Interviewer: What is the target?

Designer: It is an Activator of Hsp90 ATPase homologue 1/2-like C-terminal domain-containing protein. The site spans helices, strands and loops, and faces a 66-residue helical minibinder. Every structure and binding outcome here is computed, not measured.

Interviewer: The target sequence is: MTIERRLAHAGFTLTRDYPVPVPRVWDAFADEQQKQAWWGAGDAIEPGEWAFDFRVGGRDVAEGTFHDGPVSRYEATYTDIVEHVRIVTTYDMWLDGIHMSTSVASLEFERIDEGTRFTHVEHGVFFDRFWADGPNREQGTGGLIEALGEYLA

The starting binder is: FEEVALGIRNGDFALAYSYMLLDEVEEENPGLSEEEIAETHRELLSKVMAVVKKGRKEYFKRLKQQ

Co-folded model of the target and the binder:
């Protein structure tokens, strides 16, 4: 079978208001134990490599698999961190060792009268068979943003 | 399907699971176009995410009881 040579581009912006102060939302990303609680893979996933290094130039890794299923791997590098204001990463995704995508993501934290306005902006390139994955990535990120809200509640 | 998806919390792993499900659909339906495959995948992921949401709510309930 010939692997189709395809490159696609997709991006999205998601915004959510959380009824808690900026430091509370920030610490859900900055504290390893908190991030694992809401962002972690779940009980169905056999864990692989995990790394968390929240600093500019630091690297996060999350890898796991279903028993007989594919290995999913996320790797990110923090490229910018301004405490209580923003976090920027570049990240890659792999499925069974095959490179799915490369992306830039920014998280912005804005104080508002009733809490925190959180904004996730992302752009990525998607390789070959994963060419149509942009809308799926947005759906998955939307789910994570919902999970964060439930965790903070 | 539901038993596995109830144990997934992170959307990246939900996506990985949806690719496993998609492989089965493609095997059973070899004539699907690339666009039909992409639409099917979005639908599969949506179904997985709905169950993930159910499992996540129960998980946070237990976490808060500590």
């Amino acid at each position: 079978m010939t692997i189709e040579r395809r490159l696609a581009h997709a991006g999205f912006t998601l915004t959510r208001d959380y009824p808690v102060p900026v430091p509370r939302v920030w610490d859900a990303f900055a504290d390893e134990q908190q991030k694992q609680a809401w962002w972690g893979a779940g009980d169905a996933i056999e864990p692989g490599e995990w790394a968390f290094d929240f600093r500019v130039g630091g690297r996060d890794v999350a890898e796991g698999t279903f028993h007989d299923g594919p290995v999913s791997r996320y790797e990110a590098t923090y490229t910018d961190i301004v405490e209580h204001v923003r976090i920027v990463t570049t990240y890659d995704m792999w499925l069974d060792g095959i490179h799915m995508s490369t992306s830039v993501a920014s998280l912005e934290f804005e104080r508002i009268d009733e809490g925190t306005r959180f904004t996730h902006v992302e752009h990525g390139v998607f390789f070959d068979r994963f060419w149509a994955d942009g809308p799926n990535r947005e759906q998955g990120t939307g789910g994570l943003i919902e999970a964060l809200g439930e965790y903070l509640a | 399907f539901e038993e596995v998806a109830l144990g997934i919390r992170n959307g990246d792993f939900a996506l990985a699971y949806s690719y496993m499900l998609l492989d089965e659909v493609e095997e059973e339906n070899p004539g699907l176009s690339e666009e039909e495959i992409a639409e099917t995948h979005r639908e599969l992921l949506s179904k997985v995410m709905a169950v993930v949401k159910k499992g996540r709510k129960e998980y946070f309930k237990r976490l808060k009881q500590q």

What does L45F do in the binder's third helix?

Designer: The leucine rests against target N136 and Q139. With phenylalanine, the design ranks higher and becomes the incumbent, the best so far and the base for further mutations. The ring also reaches target G140, probably covering surface that glycine leaves open.

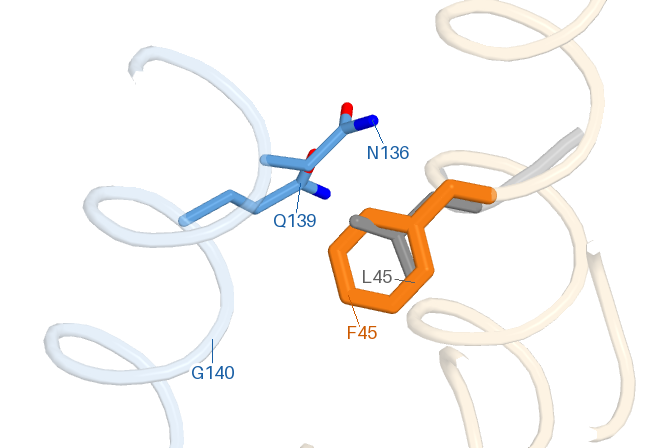
L45F beside target N136, Q139 and G140, with the old side chain gray, the new one orange and target residues blue. Here and below, any dashes link polar atoms that lie close in one sampled model; some don't hold up in repeat predictions, and the text doesn't count them.

Interviewer: What about F1L, G11P and D12Y?

Designer: Only D12 has a steady contact, with target M93. This is a better predicted binder, and all three mutations carry forward. In the second helix, P11 meets target G140 and L144, while Y12 nestles among W39, Y74, Y91, M93 and R137, hydrogen-bonding to Y91 and S72. That largely aromatic pocket plausibly prefers a ring to a carboxylate, though no mutation is isolated.

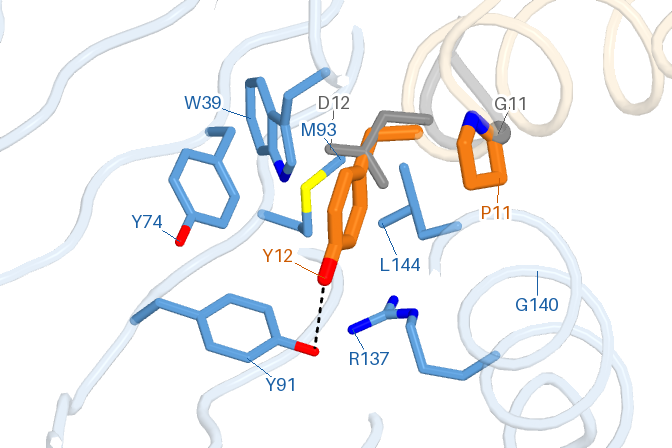
D12Y and G11P with target W39, Y74, Y91, M93, G140 and L144.

Interviewer: And P11G, T40I and Y59R?

Designer: P11 touches target G140 and L144, T40 has no steady partner, and Y59 hydrogen-bonds to target A37's backbone. The design ranks lower. Glycine only grazes G140 and arginine loses the bond, so either loss could matter.

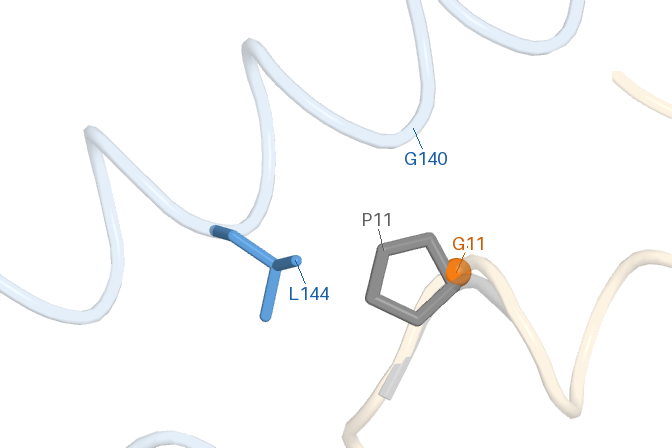
P11G with target G140 and L144.

Interviewer: How does V4I fare in the first helix?

Designer: The valine just brushes target A44. The ranking is about level, so V4 stays. Isoleucine only skims target A44 and F66, apparently burying little more.

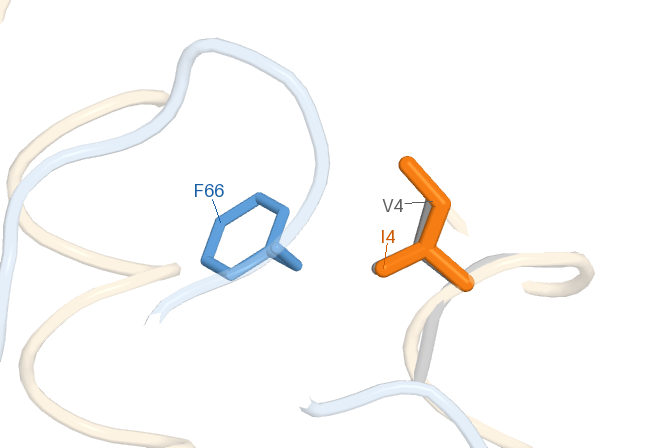
V4I with target F66.

Interviewer: What happens with M49Q and R56I?

Designer: M49 lightly touches target Q139, G140 and G143. R56 forms salt bridges with target E146 and E150, bonds to G143's backbone and lies against A147. This is a poorer predicted binder. Q49 meets Q139, and I56 touches A147 and E150 but cannot pair with the acids, a possible cost.

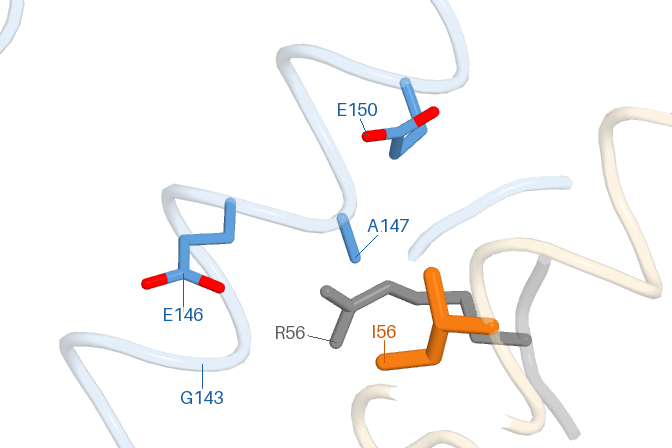
R56I with target G143, E146, A147 and E150.

Interviewer: What of P11H, Y12S and F60Y?

Designer: P11 lies on target G140 and L144, Y12 fills the aromatic pocket, and F60 contacts target W38, A147, E150 and Y151. The design ranks far lower. Histidine keeps proline's partners, Y60 loses W38 but bonds to A147's backbone, and serine retains only target M93. The emptied pocket is a likely contributor.

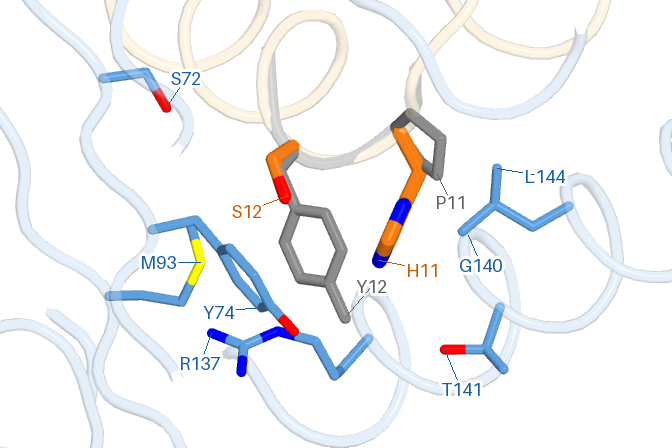
Y12S and P11H with target S72, Y74, M93, G140 and L144.

Interviewer: Suppose the mutations are A38G, M49Q and R56A?

Designer: A38 grazes target W131 and A132, M49 makes light contacts, and R56 pairs with the two glutamates. This is expected to be a weaker binder. G38 loses contact, Q49 meets target Q139 and G140, and A56 scarcely reaches A147. Lost arginine contacts may matter, but both designs replacing R56 also carry M49Q.

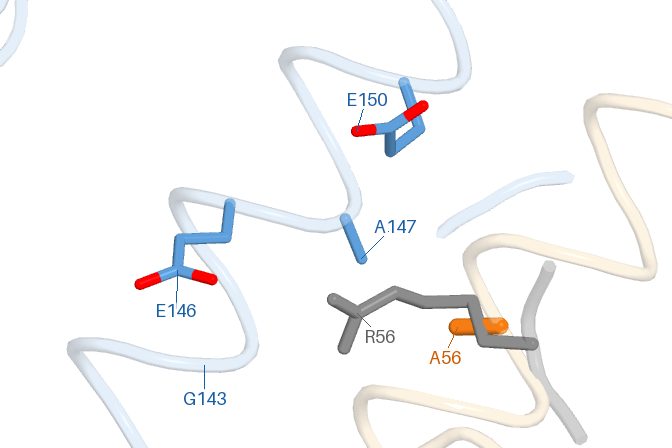
R56A with target G143, E146, A147 and E150.

Interviewer: And R9F with R42S?

Designer: Loop residue R9 bonds backbone to backbone with target A41 and touches G42. R42 touches target P135 and bonds to Q139. The pair ranks far lower. F9 keeps the loop contacts, whereas S42 loses both partners, and binder Y12 and R56 each lose a hydrogen bond. The damage may therefore be spread out.

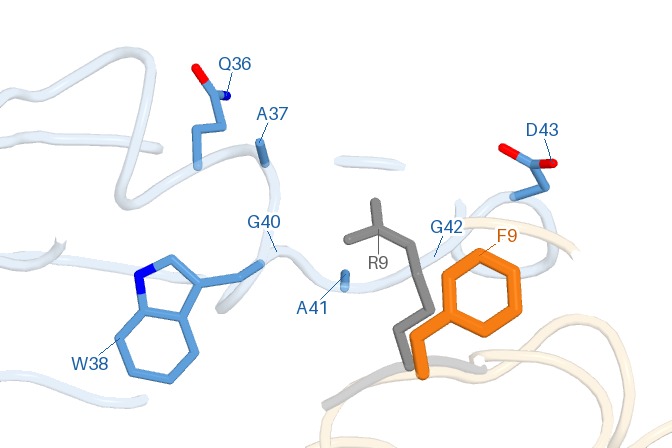
R9F with target G40, A41, G42 and D43.

Interviewer: What do N10F, Y12V and S46Y do?

Designer: N10 hydrogen-bonds to target W39's backbone, Y12 occupies the pocket, and S46 bonds to target Q139. The result is a far poorer predicted binder. Both new rings touch the target without those bonds, and valine reaches only target M93. Added bulk seemingly cannot replace polar contacts and a filled pocket.

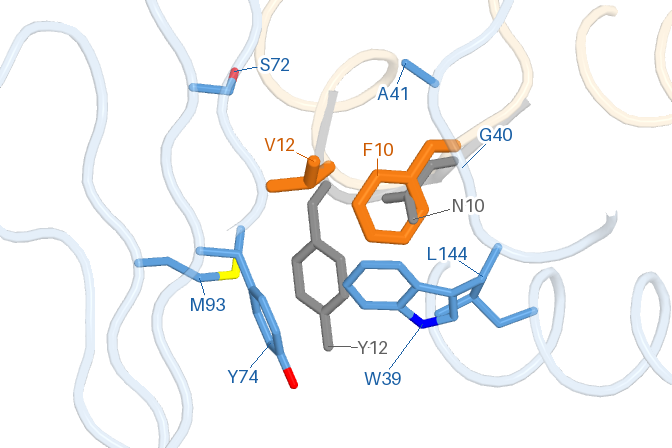
Y12V and N10F with target W39, Y74, M93 and L144.

Interviewer: How about Y19R, E34H and K64E?

Designer: Y19 lies against target L95, R129 and F130 and bonds to D133. E34 pairs with target R6, and K64 bonds to target A153's backbone. This design ranks lower. R19 gains a salt bridge to D133 but sits near R129, which may repel it. The R6 and A153 links also disappear.

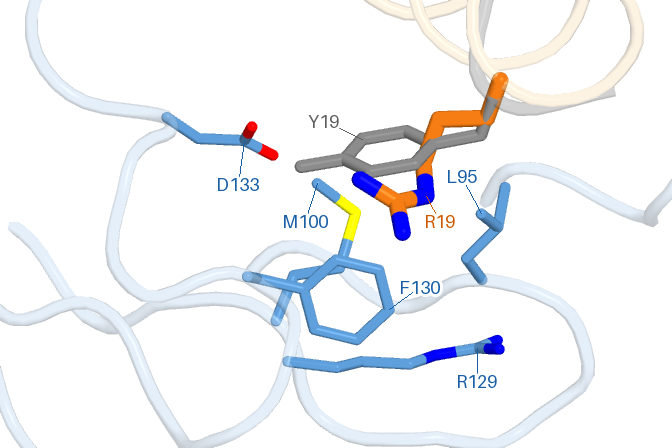
Y19R with target L95, M100, R129, F130 and D133.

Interviewer: What comes of G7I and Y59V?

Designer: G7 makes backbone hydrogen bonds with target D43 and A44, and Y59 bonds to target A37. The design is expected to be a much weaker binder. Those bonds vanish, with I7 leaning on target A44 and F66 instead. Glycine probably permits a close backbone approach, although Y59V may share the blame.

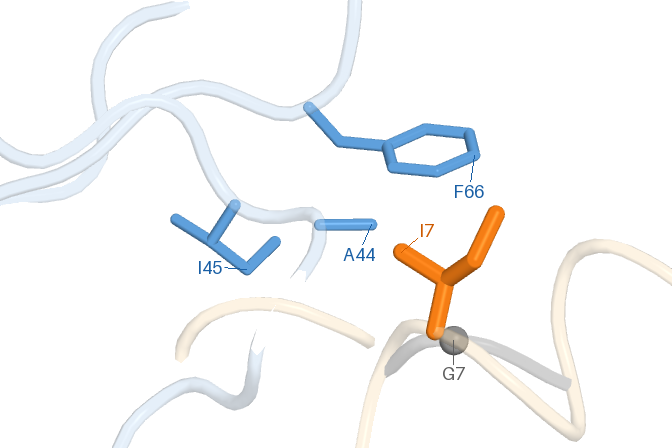
G7I with target A44, I45 and F66.

Interviewer: And F13Y, E34D and R42Q?

Designer: F13 contacts target A41, I45, A62, E63, G64 and S72. E34 pairs with target R6, and R42 meets P135 and Q139. The ranking hardly moves, so the incumbent stays. Y13 keeps all but A62, D34 touches target I3, and Q42 retains P135. Preserved packing may explain the tolerance, even though binder Y12 loses its hydrogen bonds.

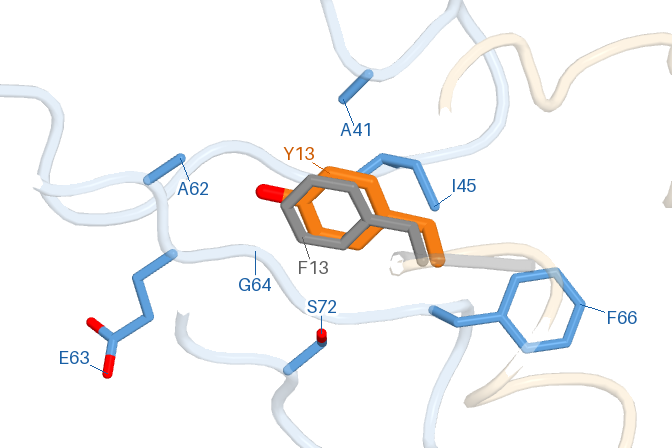
F13Y with target A41, I45, A62, E63, G64 and S72.

Interviewer: What does L63M change?

Designer: The leucine, late in the third helix, rests on target Y151. Predicted binding is about equal, and L63 stays. Methionine touches the same ring, suggesting that either hydrophobic side chain serves.

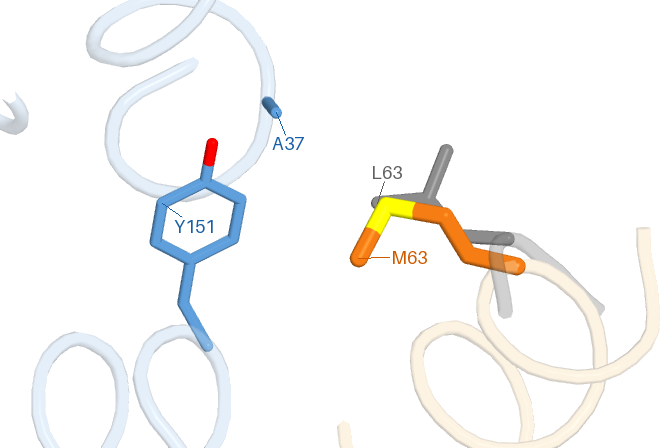
L63M with target A37 and Y151.

Interviewer: What about N10Y, Y12F and F45E?

Designer: N10 bonds to target W39, Y12 sits in the pocket, and F45 covers target N136, Q139 and G140. This ranks far lower. Y10 trades its bond for packing, F12 keeps only target W39, Y74 and M93, and E45 keeps only N136. With three sites disturbed, the missing tyrosine hydroxyl cannot be singled out.

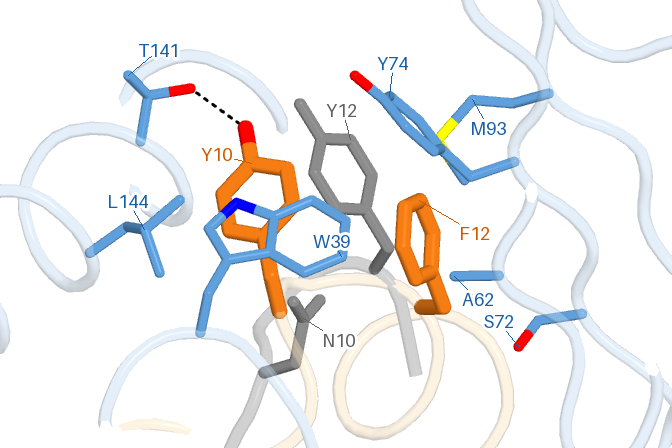
Y12F and N10Y with target W39, Y74, M93 and L144.

Interviewer: And N10E with K53L?

Designer: N10 bonds to target W39's backbone, and K53 pairs with target E146. This is a far poorer predicted binder. E10 merely touches target W39 and G40, L53 meets G143, and binder Y12 loses target Y91 and R137. Glutamate lacks asparagine's hydrogen-bond donor and leucine lacks charge, so both may contribute.

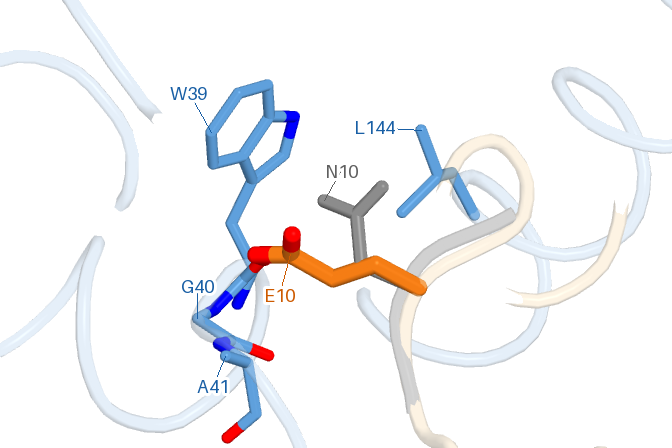
N10E with target W39, G40, A41 and L144.

Interviewer: How do P11S and E34D fare?

Designer: P11 rests on target G140 and L144, and E34 pairs with target R6. The design ranks higher and becomes the incumbent. Serine keeps both contacts and bonds to G140's backbone, while D34 only brushes target R6 and W131. Binder N10 gains backbone bonds to target G40 and A41, though R56 loses its salt bridges. A better-seated loop may be the reason, but neither mutation appears alone.

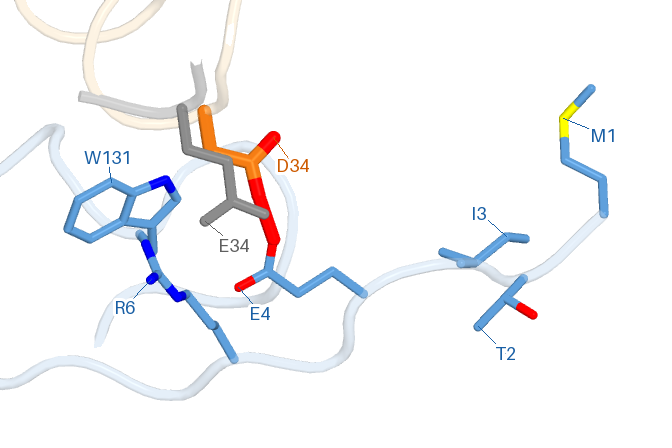
E34D with target I3, E4, R6 and W131.

Interviewer: What does F13L do?

Designer: The phenylalanine spans the target's A41 and I45 loop and the neighbouring strands. Leucine gives a poorer predicted binder. It keeps target A41, I45 and G64 but loses A62, E63 and S72, suggesting that this surface suits a broad, flat ring.

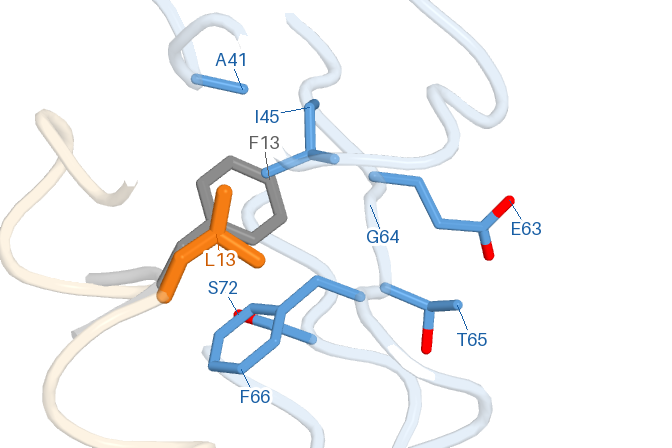
F13L with target A41, I45, E63, G64 and S72.

Interviewer: Which design is best overall?

Designer: The incumbent carrying F1L, G11S, D12Y, E34D and L45F ranks far higher than the start, with a confidently predicted interface.

Its sequence is: LEEVALGIRNSYFALAYSYMLLDEVEEENPGLSDEEIAETHRELFSKVMAVVKKGRKEYFKRLKQQ

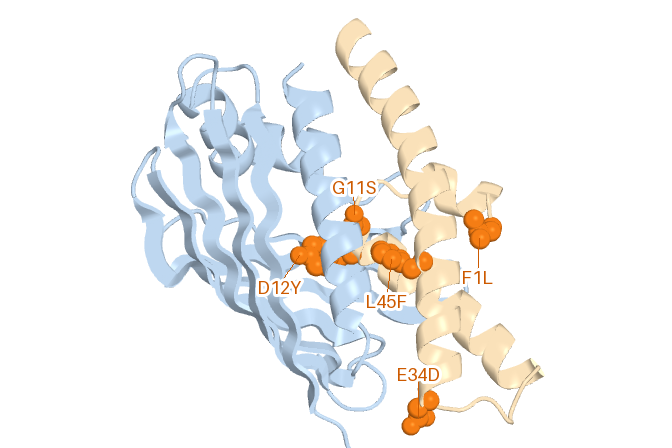
The final complex, with the target pale blue, the binder pale orange and side chains that differ from the start as orange spheres.

Interviewer: What does this target want from a binder?

Designer: The predictions favor aromatic rings at three binder positions: tyrosine at 12 in the pocket, phenylalanine or perhaps tyrosine at 13 against the strands, and phenylalanine at 45 over target G140. Single mutations support F13 and F45, while Y12 is inferred from combinations.

Combined mutations also point to hydrogen bonds with the target's backbone, using glycine at 7, asparagine at 10, serine at 11 and tyrosine at 59. They favor keeping binder Y19, along with K53 and R56 beside the target's acidic helix, although R56's salt bridges appear dispensable. Positions 4 and 63 tolerate conservative swaps.

The predictions argue against shrinking 12 or 13, adding bulk at 7, placing a ring or an acid at 10, and replacing both R9 and R42 with phenylalanine and serine.